# Fitting a minibinder to an EF-hand protein

How can a small protein cover a patch of greasy side chains while also suiting the charges around it? The target, an EF-hand domain-containing protein, poses this problem with helices that display methionine, leucine and phenylalanine beside glutamate and lysine. The binder has 66 residues and three helices. All structures and binding outcomes here are computed predictions, not measurements.

Target sequence: MGEELTAEQTAAFQKAFNMFDKDKQGFIHTRQIGSLLRTMGQAFEEKDLRELIAEVDTDGSGEIEFDEFLTLVSRFVVEGDKAKMEQELREAFRLYDKQGNGYINVSDLREILRALDDNITEEELDEMIAEIDTDGSGTVDFDEFMEMMTAG

Starting binder: SRLKKIITKIIQKMMLKKAKKEYPGKISEKDSEEILRIGFEIVEDVDNLKVILVAFILLIAVVVNN

Folding the sequences together gives this model.
């Protein structure tokens, strides 16, 4: 039932683990897992957390190695809250839909992109705008924004 | 997609800003710089937005609970 992570996905989670494990110990203490998961927005009962930790900490050492940590993380990626990702995308959409009309004017997006990087050519801006404004309407609604961000 | 990467990096900055408000005093400026550097590396290496955002939330959680 568990999903396998690609090598690039594993590398992404390794980078986060390495930031935690600055002393290169190779593990996280089980007592730290609860607070990590709660900070990541996961709700659980203490008994369910204990069962999950026991599932991955098979030798009972109280130390979770990276492979065991990946098992925990992959479970939350599989069970990940689609609504939470959608919320982040809606907040980002609002940065570009300043009037709250439910769409982004591509002229406003072009100005924002131009301001972010002086080296973007007009041709490059055209290519980026075309990627999101697929029908050439001059506007992008949230469904089109979501499709572009989640495609692939 | 170049546009997707730019927007994803903006989302990461928004997430970090919210975390700094939620957990005042828990994320130093040095930590903020490192979180963003690693987060941007992940954006360049990974196509799956869900994985990018979960990994970034984990980066923040690691610093907050360190």
């Amino acid at each position: 039932m568990g999903e396998e992570l690609t090598a690039e996905q594993t590398a992404a989670f390794q980078k986060a683990f390495n930031m935690f494990d600055k002393d290169k110990q190779g593990f996280i203490h089980t007592r730290q897992i609860g607070s990590l998961l709660r900070t990541m927005g996961q709700a659980f009962e203490e008994k369910d957390l204990r069962e999950l930790i026991a599932e991955v900490d098979t030798d009972g050492s109280g130390e979770i190695e990276f492979d065991e940590f990946l098992t925990l993380v992959s479970r939350f990626v599989v069970e990940g809250d689609k609504a939470k990702m959608e919320q982040e995308l809606r907040e980002a959409f609002r940065l570009y839909d300043k009037q709250g009309n439910g769409y982004i004017n591509v002229s406003d997006l072009r100005e924002i992109l131009r301001a972010l990087d002086d080296n973007i050519t007009e041709e490059e801006l055209d290519e980026m705008i075309a990627e999101i404004d697929t029908d050439g309407s001059g506007t992008v609604d949230f469904d089109e924004f979501m499709e572009m961000m989640t495609a692939g | 997609s170049r546009l997707k990467k730019i927007i994803t990096k903006i989302i990461q900055k928004m997430m970090l800003k919210k975390a700094k408000k939620e957990y005042p005093g828990k994320i130093s400026e040095k930590d903020s710089e490192e979180i963003l550097r690693i987060g941007f590396e992940i954006v360049e290496d990974v196509d799956n937005l869900k994985v990018i955002l979960v990994a970034f939330i984990l980066l923040i959680a690691v610093v907050v609970n360190n």

Each variant makes replacements in the running best, initially the starting binder, and only improvements carry forward.

## 1. Ile10→Glu

Problem. Ile10, in binder helix 1, rests against target Leu116. Judge the Ile10→Glu variant: does predicted binding drop?

Solution. No, it climbs, and Glu10 joins the running best. The glutamate only grazes target Tyr96, and contacts with target Glu88 and Gly80 disappear elsewhere. These changes do not explain the gain, though the position may suit a polar side chain.

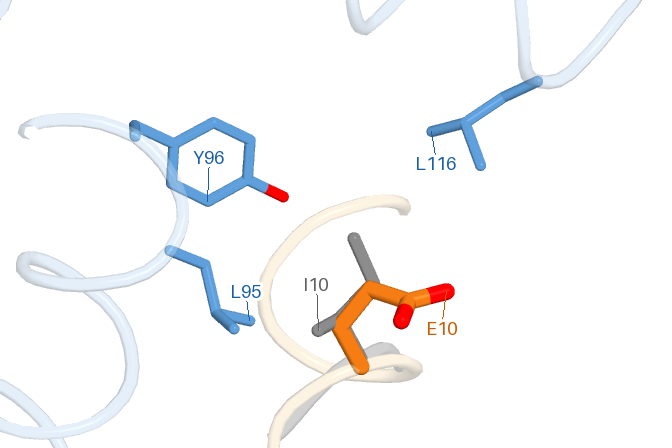
Ile10→Glu beside target Leu95, Tyr96 and Leu116, with the old side chain gray, the new one orange and target residues blue. The close-ups each come from a single predicted structure, whose polar contacts are dashed; a bond that most other predictions lack is treated as absent in the text.

## 2. Ile42→Phe

Problem. Ile42, in binder helix 2, touches target Ala12. Would Ile42→Phe be a predicted gain or loss for binding?

Solution. Neither one, so Ile42 stays. The ring keeps that contact and reaches target Lys15, suggesting room for bulk but little reward.

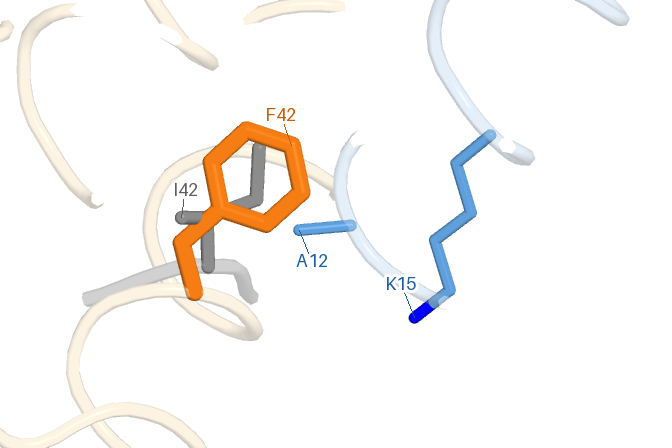
Ile42→Phe beside target Ala12 and Lys15.

## 3. Ile57→Leu and Asn65→Ser

Problem. In binder helix 3, Ile57 touches target Met40, and Asn65 hydrogen-bonds to target Ser35 and Thr39. Does Ile57→Leu with Asn65→Ser enhance predicted affinity?

Solution. No, it is comparable, and neither is kept. Leu57 merely brushes target Met40 and Lys84, as Ser65 does target Phe20 and Ser35. Binder Leu58 gains contact with target Phe13 and Val73, perhaps offsetting the lost hydrogen bonds.

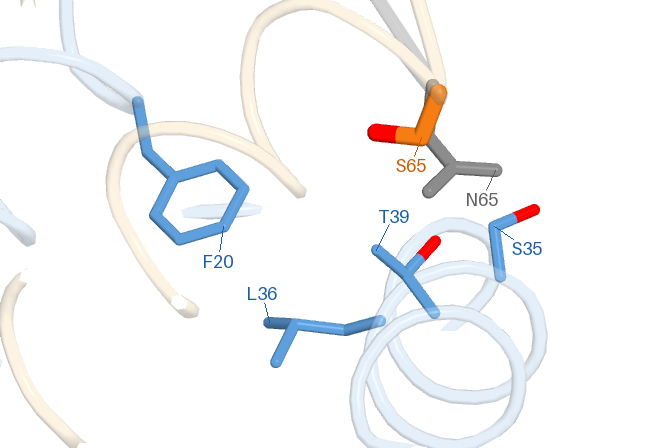
Asn65→Ser beside target Phe20, Ser35, Leu36 and Thr39.

## 4. Lys4→Tyr

Problem. Lys4, in binder helix 1, lies against target Met149 and hydrogen-bonds to the target backbone there and at Ala151. Claim: Lys4→Tyr makes a better predicted binder. Agree or disagree?

Solution. Disagree; it is about equal, and Lys4 stays. Tyrosine still touches Met149 but loses the hydrogen bonds, which may be worth little in competition with water.

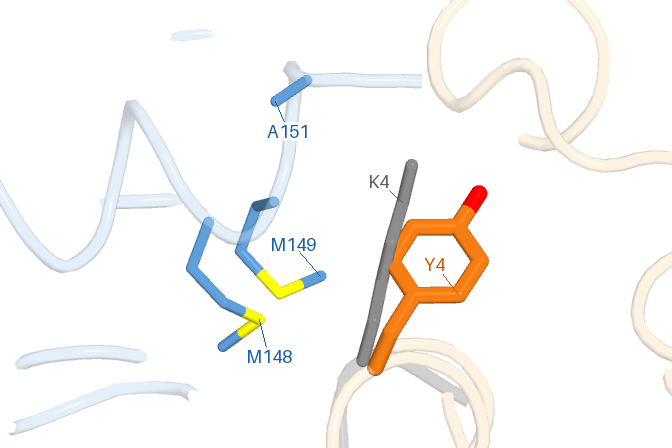
Lys4→Tyr beside target Met148, Met149 and Ala151.

## 5. Lys50→Arg

Problem. Lys50, in binder helix 3, leans on target Val77 and Met85. Judge Lys50→Arg: does modelled binding drop?

Solution. No, it holds steady, and Lys50 remains. Arginine touches target Val77 and Lys82 and hydrogen-bonds to the Val77 backbone, apparently an even trade between long, positive side chains.

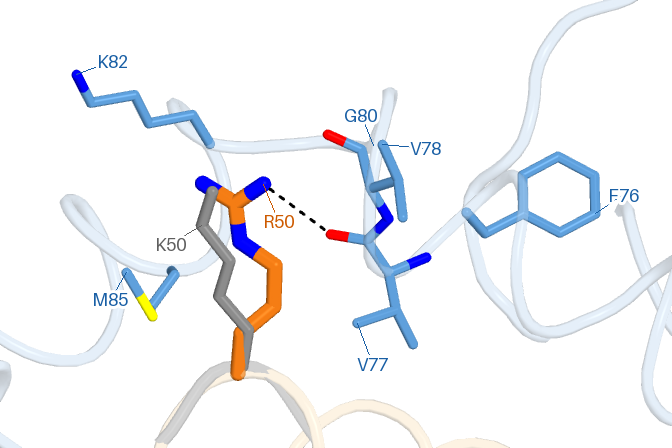
Lys50→Arg near target Val77, Lys82 and Met85.

## 6. Ile11→Asp and Val64→Arg

Problem. Ile11, in binder helix 1, touches target Ala92; Val64, in binder helix 3, touches target Thr39. Would Ile11→Asp with Val64→Arg be a gain or a loss?

Solution. A large predicted loss, and both are discarded. The binder cannot be placed reliably, so its new contacts are unknown. Putting charge at a nonpolar contact is a plausible cost, but either replacement could be responsible.

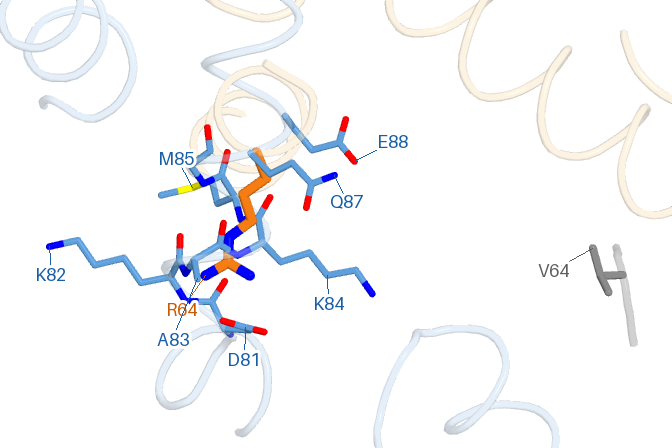
Val64→Arg, laid onto the earlier design's pose, with target Asp81 through Glu88.

## 7. Ile11→Val

Problem. Binder Ile11 still meets target Ala92. Does Ile11→Val show enhanced predicted affinity over the running best?

Solution. No, comparable, so Ile11 stays. The shorter valine only skims target Glu88, Leu89 and Ala92. A snug fit here seems dispensable, at least with a nonpolar side chain.

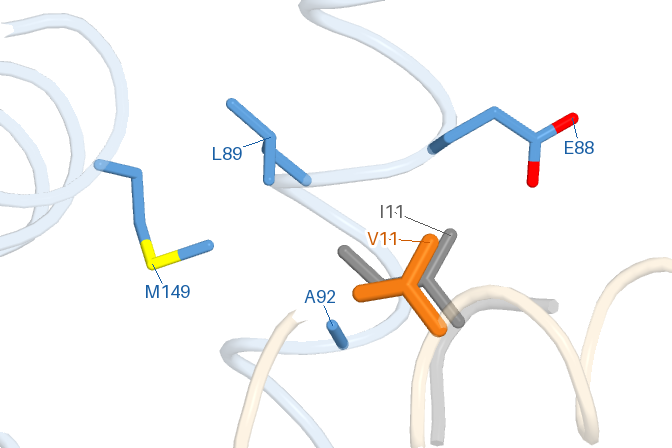
Ile11→Val beside target Glu88, Leu89, Ala92 and Met149.

## 8. Val54→Met

Problem. Val54, in binder helix 3, sits among target Phe13, Phe76 and Val77. Claim: Val54→Met improves computed binding. Agree or disagree?

Solution. Disagree; it is about equal, and Val54 stays. Methionine keeps those neighbours and adds target Met40. The cost of restraining a flexible chain may cancel the extra packing.

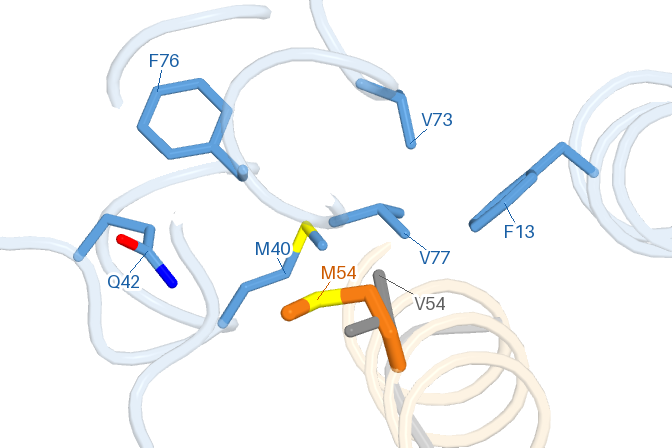
Val54→Met among target Phe13, Met40, Phe76 and Val77.

## 9. Arg2→Lys and Lys50→Arg

Problem. Arg2, in binder helix 1, forms a salt bridge with target Glu124 and touches target Met128. Binder Lys50 meets target Val77 and Met85. Judge Arg2→Lys with Lys50→Arg: does predicted binding drop?

Solution. No, it holds steady, and neither carries forward. Lys2 preserves the bridge and packing, while Arg50 again hydrogen-bonds to the Val77 backbone. Conserving charge probably keeps the effects small.

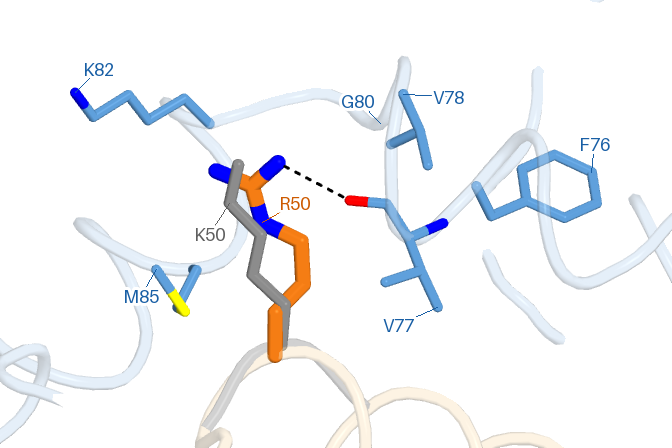
Lys50→Arg near target Val77, Lys82 and Met85.

## 10. Lys18→Arg and Lys50→Gln

Problem. Lys18, in binder helix 1, forms salt bridges with target Glu88 and Glu91, while binder Lys50 touches target Val77 and Met85. Would Lys18→Arg with Lys50→Gln be a gain or a loss?

Solution. A predicted gain, and both enter the running best. Arg18 keeps the bridges, Gln50 hydrogen-bonds to the Val77 backbone, and binder Met15 regains contact with Glu88. Arg50 makes that same backbone bond without benefit, so the bond alone is an unlikely cause. Arginine's broader charged group at position 18 or the loss of charge at 50 may help, but neither is isolated.

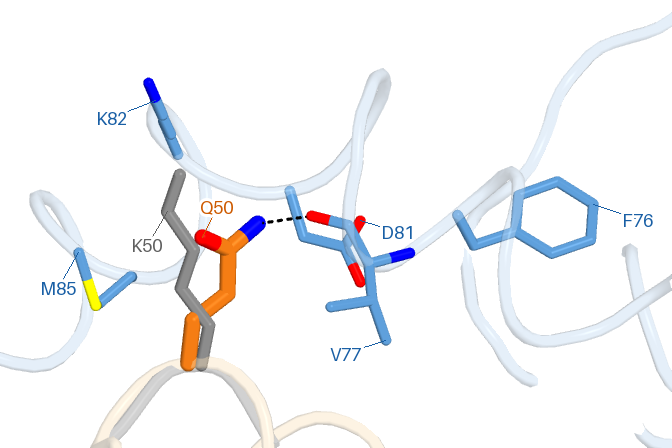
Lys50→Gln near target Phe76, Val77, Lys82 and Met85.

## 11. Glu10→Ile and Tyr23→Phe

Problem. Binder Glu10 now lies against target Leu116, and Tyr23, in a binder loop, touches target Thr39. Does Glu10→Ile with Tyr23→Phe enhance predicted affinity?

Solution. No, it is greatly diminished, and both are dropped. No trustworthy arrangement of the complex emerges. Undoing the first variant plausibly contributes, but the effect of removing tyrosine's hydroxyl cannot be separated from it.

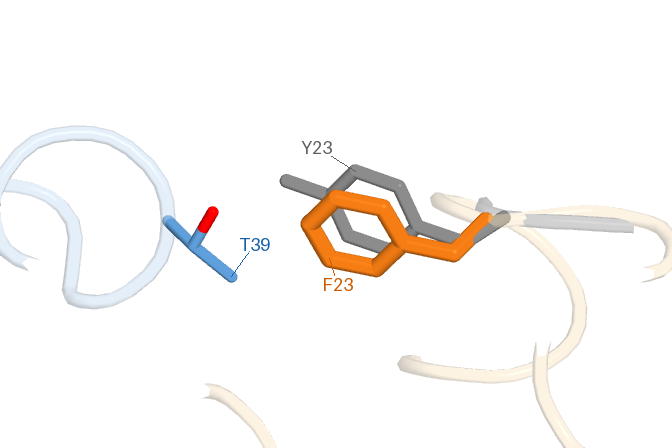
Tyr23→Phe, laid onto the earlier design's pose, with target Thr39.

## 12. Val51→Gln

Problem. Val51, in binder helix 3, contacts target Gln9 and Phe13. Claim: Val51→Gln is a better predicted binder. Agree or disagree?

Solution. Disagree; it is about equal, so Val51 remains. Glutamine keeps Gln9 but leaves Phe13. Binder Leu58 picks up that ring, which may compensate.

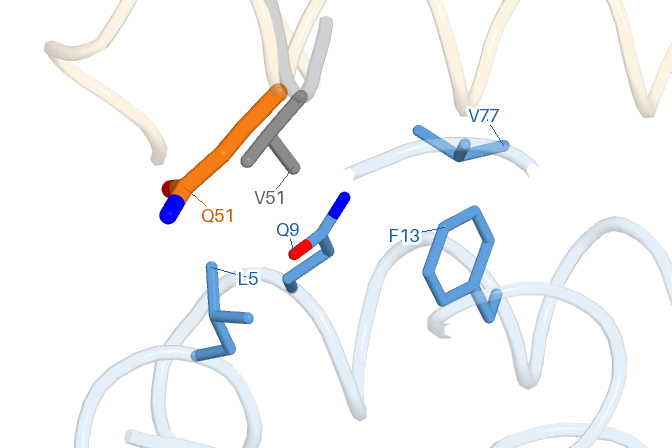
Val51→Gln beside target Leu5, Gln9, Phe13 and Val77.

## 13. Val62→Ala

Problem. Val62, in binder helix 3, rests on target Phe20. Judge Val62→Ala: does computed binding drop?

Solution. No, it climbs sharply, and Ala62 is kept. Alanine touches both target Met19 and Phe20, and binder Leu58 gains target Phe13. Meanwhile binder Tyr23 and Val64 leave target Thr39, and binder Asn65 loses its hydrogen bond to target Ser35. The small, helix-favoring alanine probably lets helix 3 settle better against the hydrophobic surface.

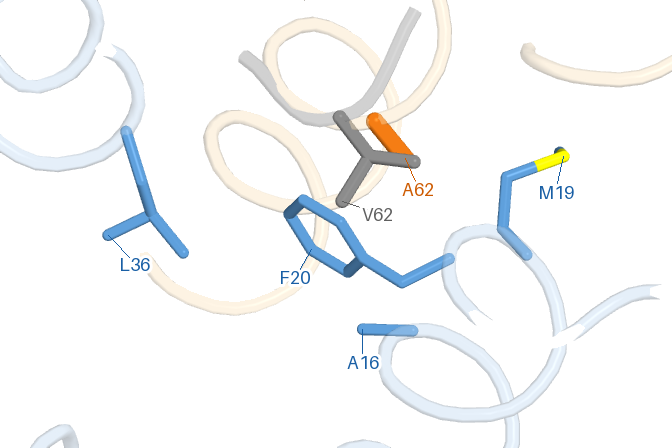
Val62→Ala beside target Ala16, Met19, Phe20 and Leu36.

## 14. Glu10→Tyr

Problem. Binder Glu10 still touches target Leu116. Would Glu10→Tyr be a gain or a loss for binding?

Solution. A predicted loss, so Glu10 stays. Tyrosine touches target Leu95 as well as Leu116, yet more contact does not help. Since glutamate also outperforms isoleucine, its charge or ready hydration may be what matters.

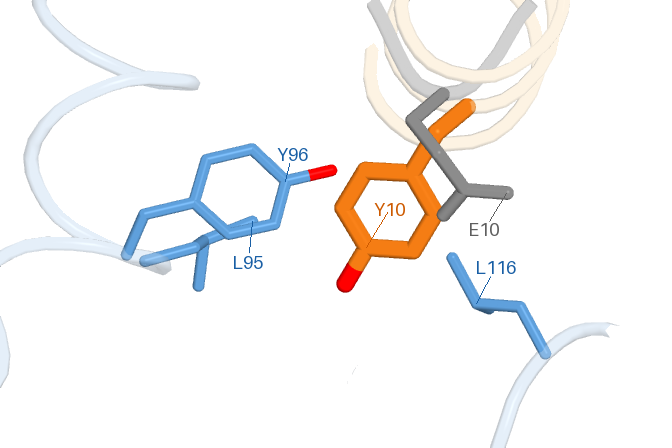
Glu10→Tyr beside target Leu95, Tyr96 and Leu116.

## 15. Leu53→Tyr and Asn65→Gly

Problem. In binder helix 3, Leu53 touches target Met85, while Asn65 touches target Ser35 and hydrogen-bonds to target Thr39. Does Leu53→Tyr with Asn65→Gly enhance modelled affinity?

Solution. No, it is comparable, and neither is kept. Tyr53 retains Met85 and adds target Lys84, whereas Gly65 makes no lasting contact. The effects may cancel, or both may be small.

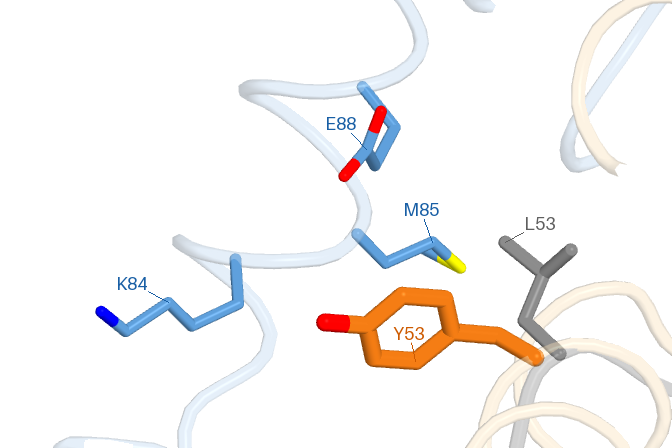
Leu53→Tyr beside target Lys84, Met85 and Glu88.

## 16. Glu41→Asp

Problem. Glu41, in binder helix 2, forms a salt bridge with target Lys15. Claim: Glu41→Asp improves predicted binding. Agree or disagree?

Solution. Disagree; it is about equal, and Glu41 stays. The shorter aspartate scarcely reaches Lys15, and binder Asp45 also loses its bridge to that lysine. These charge pairs appear to contribute little.

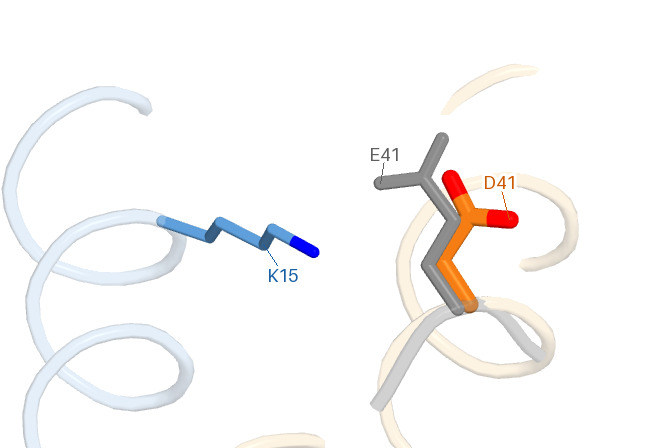
Glu41→Asp beside target Lys15.

## What this target wants

The overall best is variant 13, carrying Ile10→Glu, Lys18→Arg, Lys50→Gln and Val62→Ala. It is predicted to bind far better than the start, with a confidently modelled interface.

Final binder: SRLKKIITKEIQKMMLKRAKKEYPGKISEKDSEEILRIGFEIVEDVDNLQVILVAFILLIAAVVNN

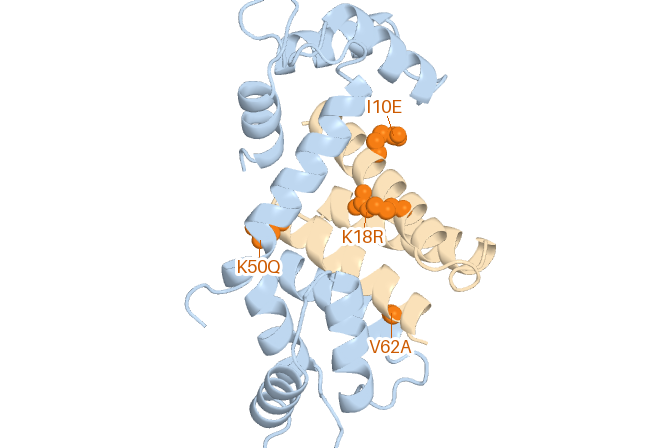
The final complex, with the target pale blue, the binder pale orange and side chains that differ from the start as orange spheres.

The predictions favor a hydrophobic face built mainly from two binder helices. On helix 1, Leu3, Ile7, Ile11 and Met14 cover a target surface that includes Ala92, Leu113 and Met149. On helix 3, Val54, Leu58 and Leu59 meet the target patch around Phe13, Ala16 and Met19. Several of these binder positions are never varied, so their importance is inferred from contacts.

Around that face, the predictions favor a small alanine at binder position 62 and glutamate over isoleucine or tyrosine at 10. They also favor Arg18, facing target Glu88, together with neutral Gln50 near the target backbone. Either arginine or lysine at position 2 pairs with target Glu124.

Extra bulk at binder position 42 or 54 brings no predicted benefit. The combinations to avoid most are Asp11 with Arg64, and Ile10 with Phe23.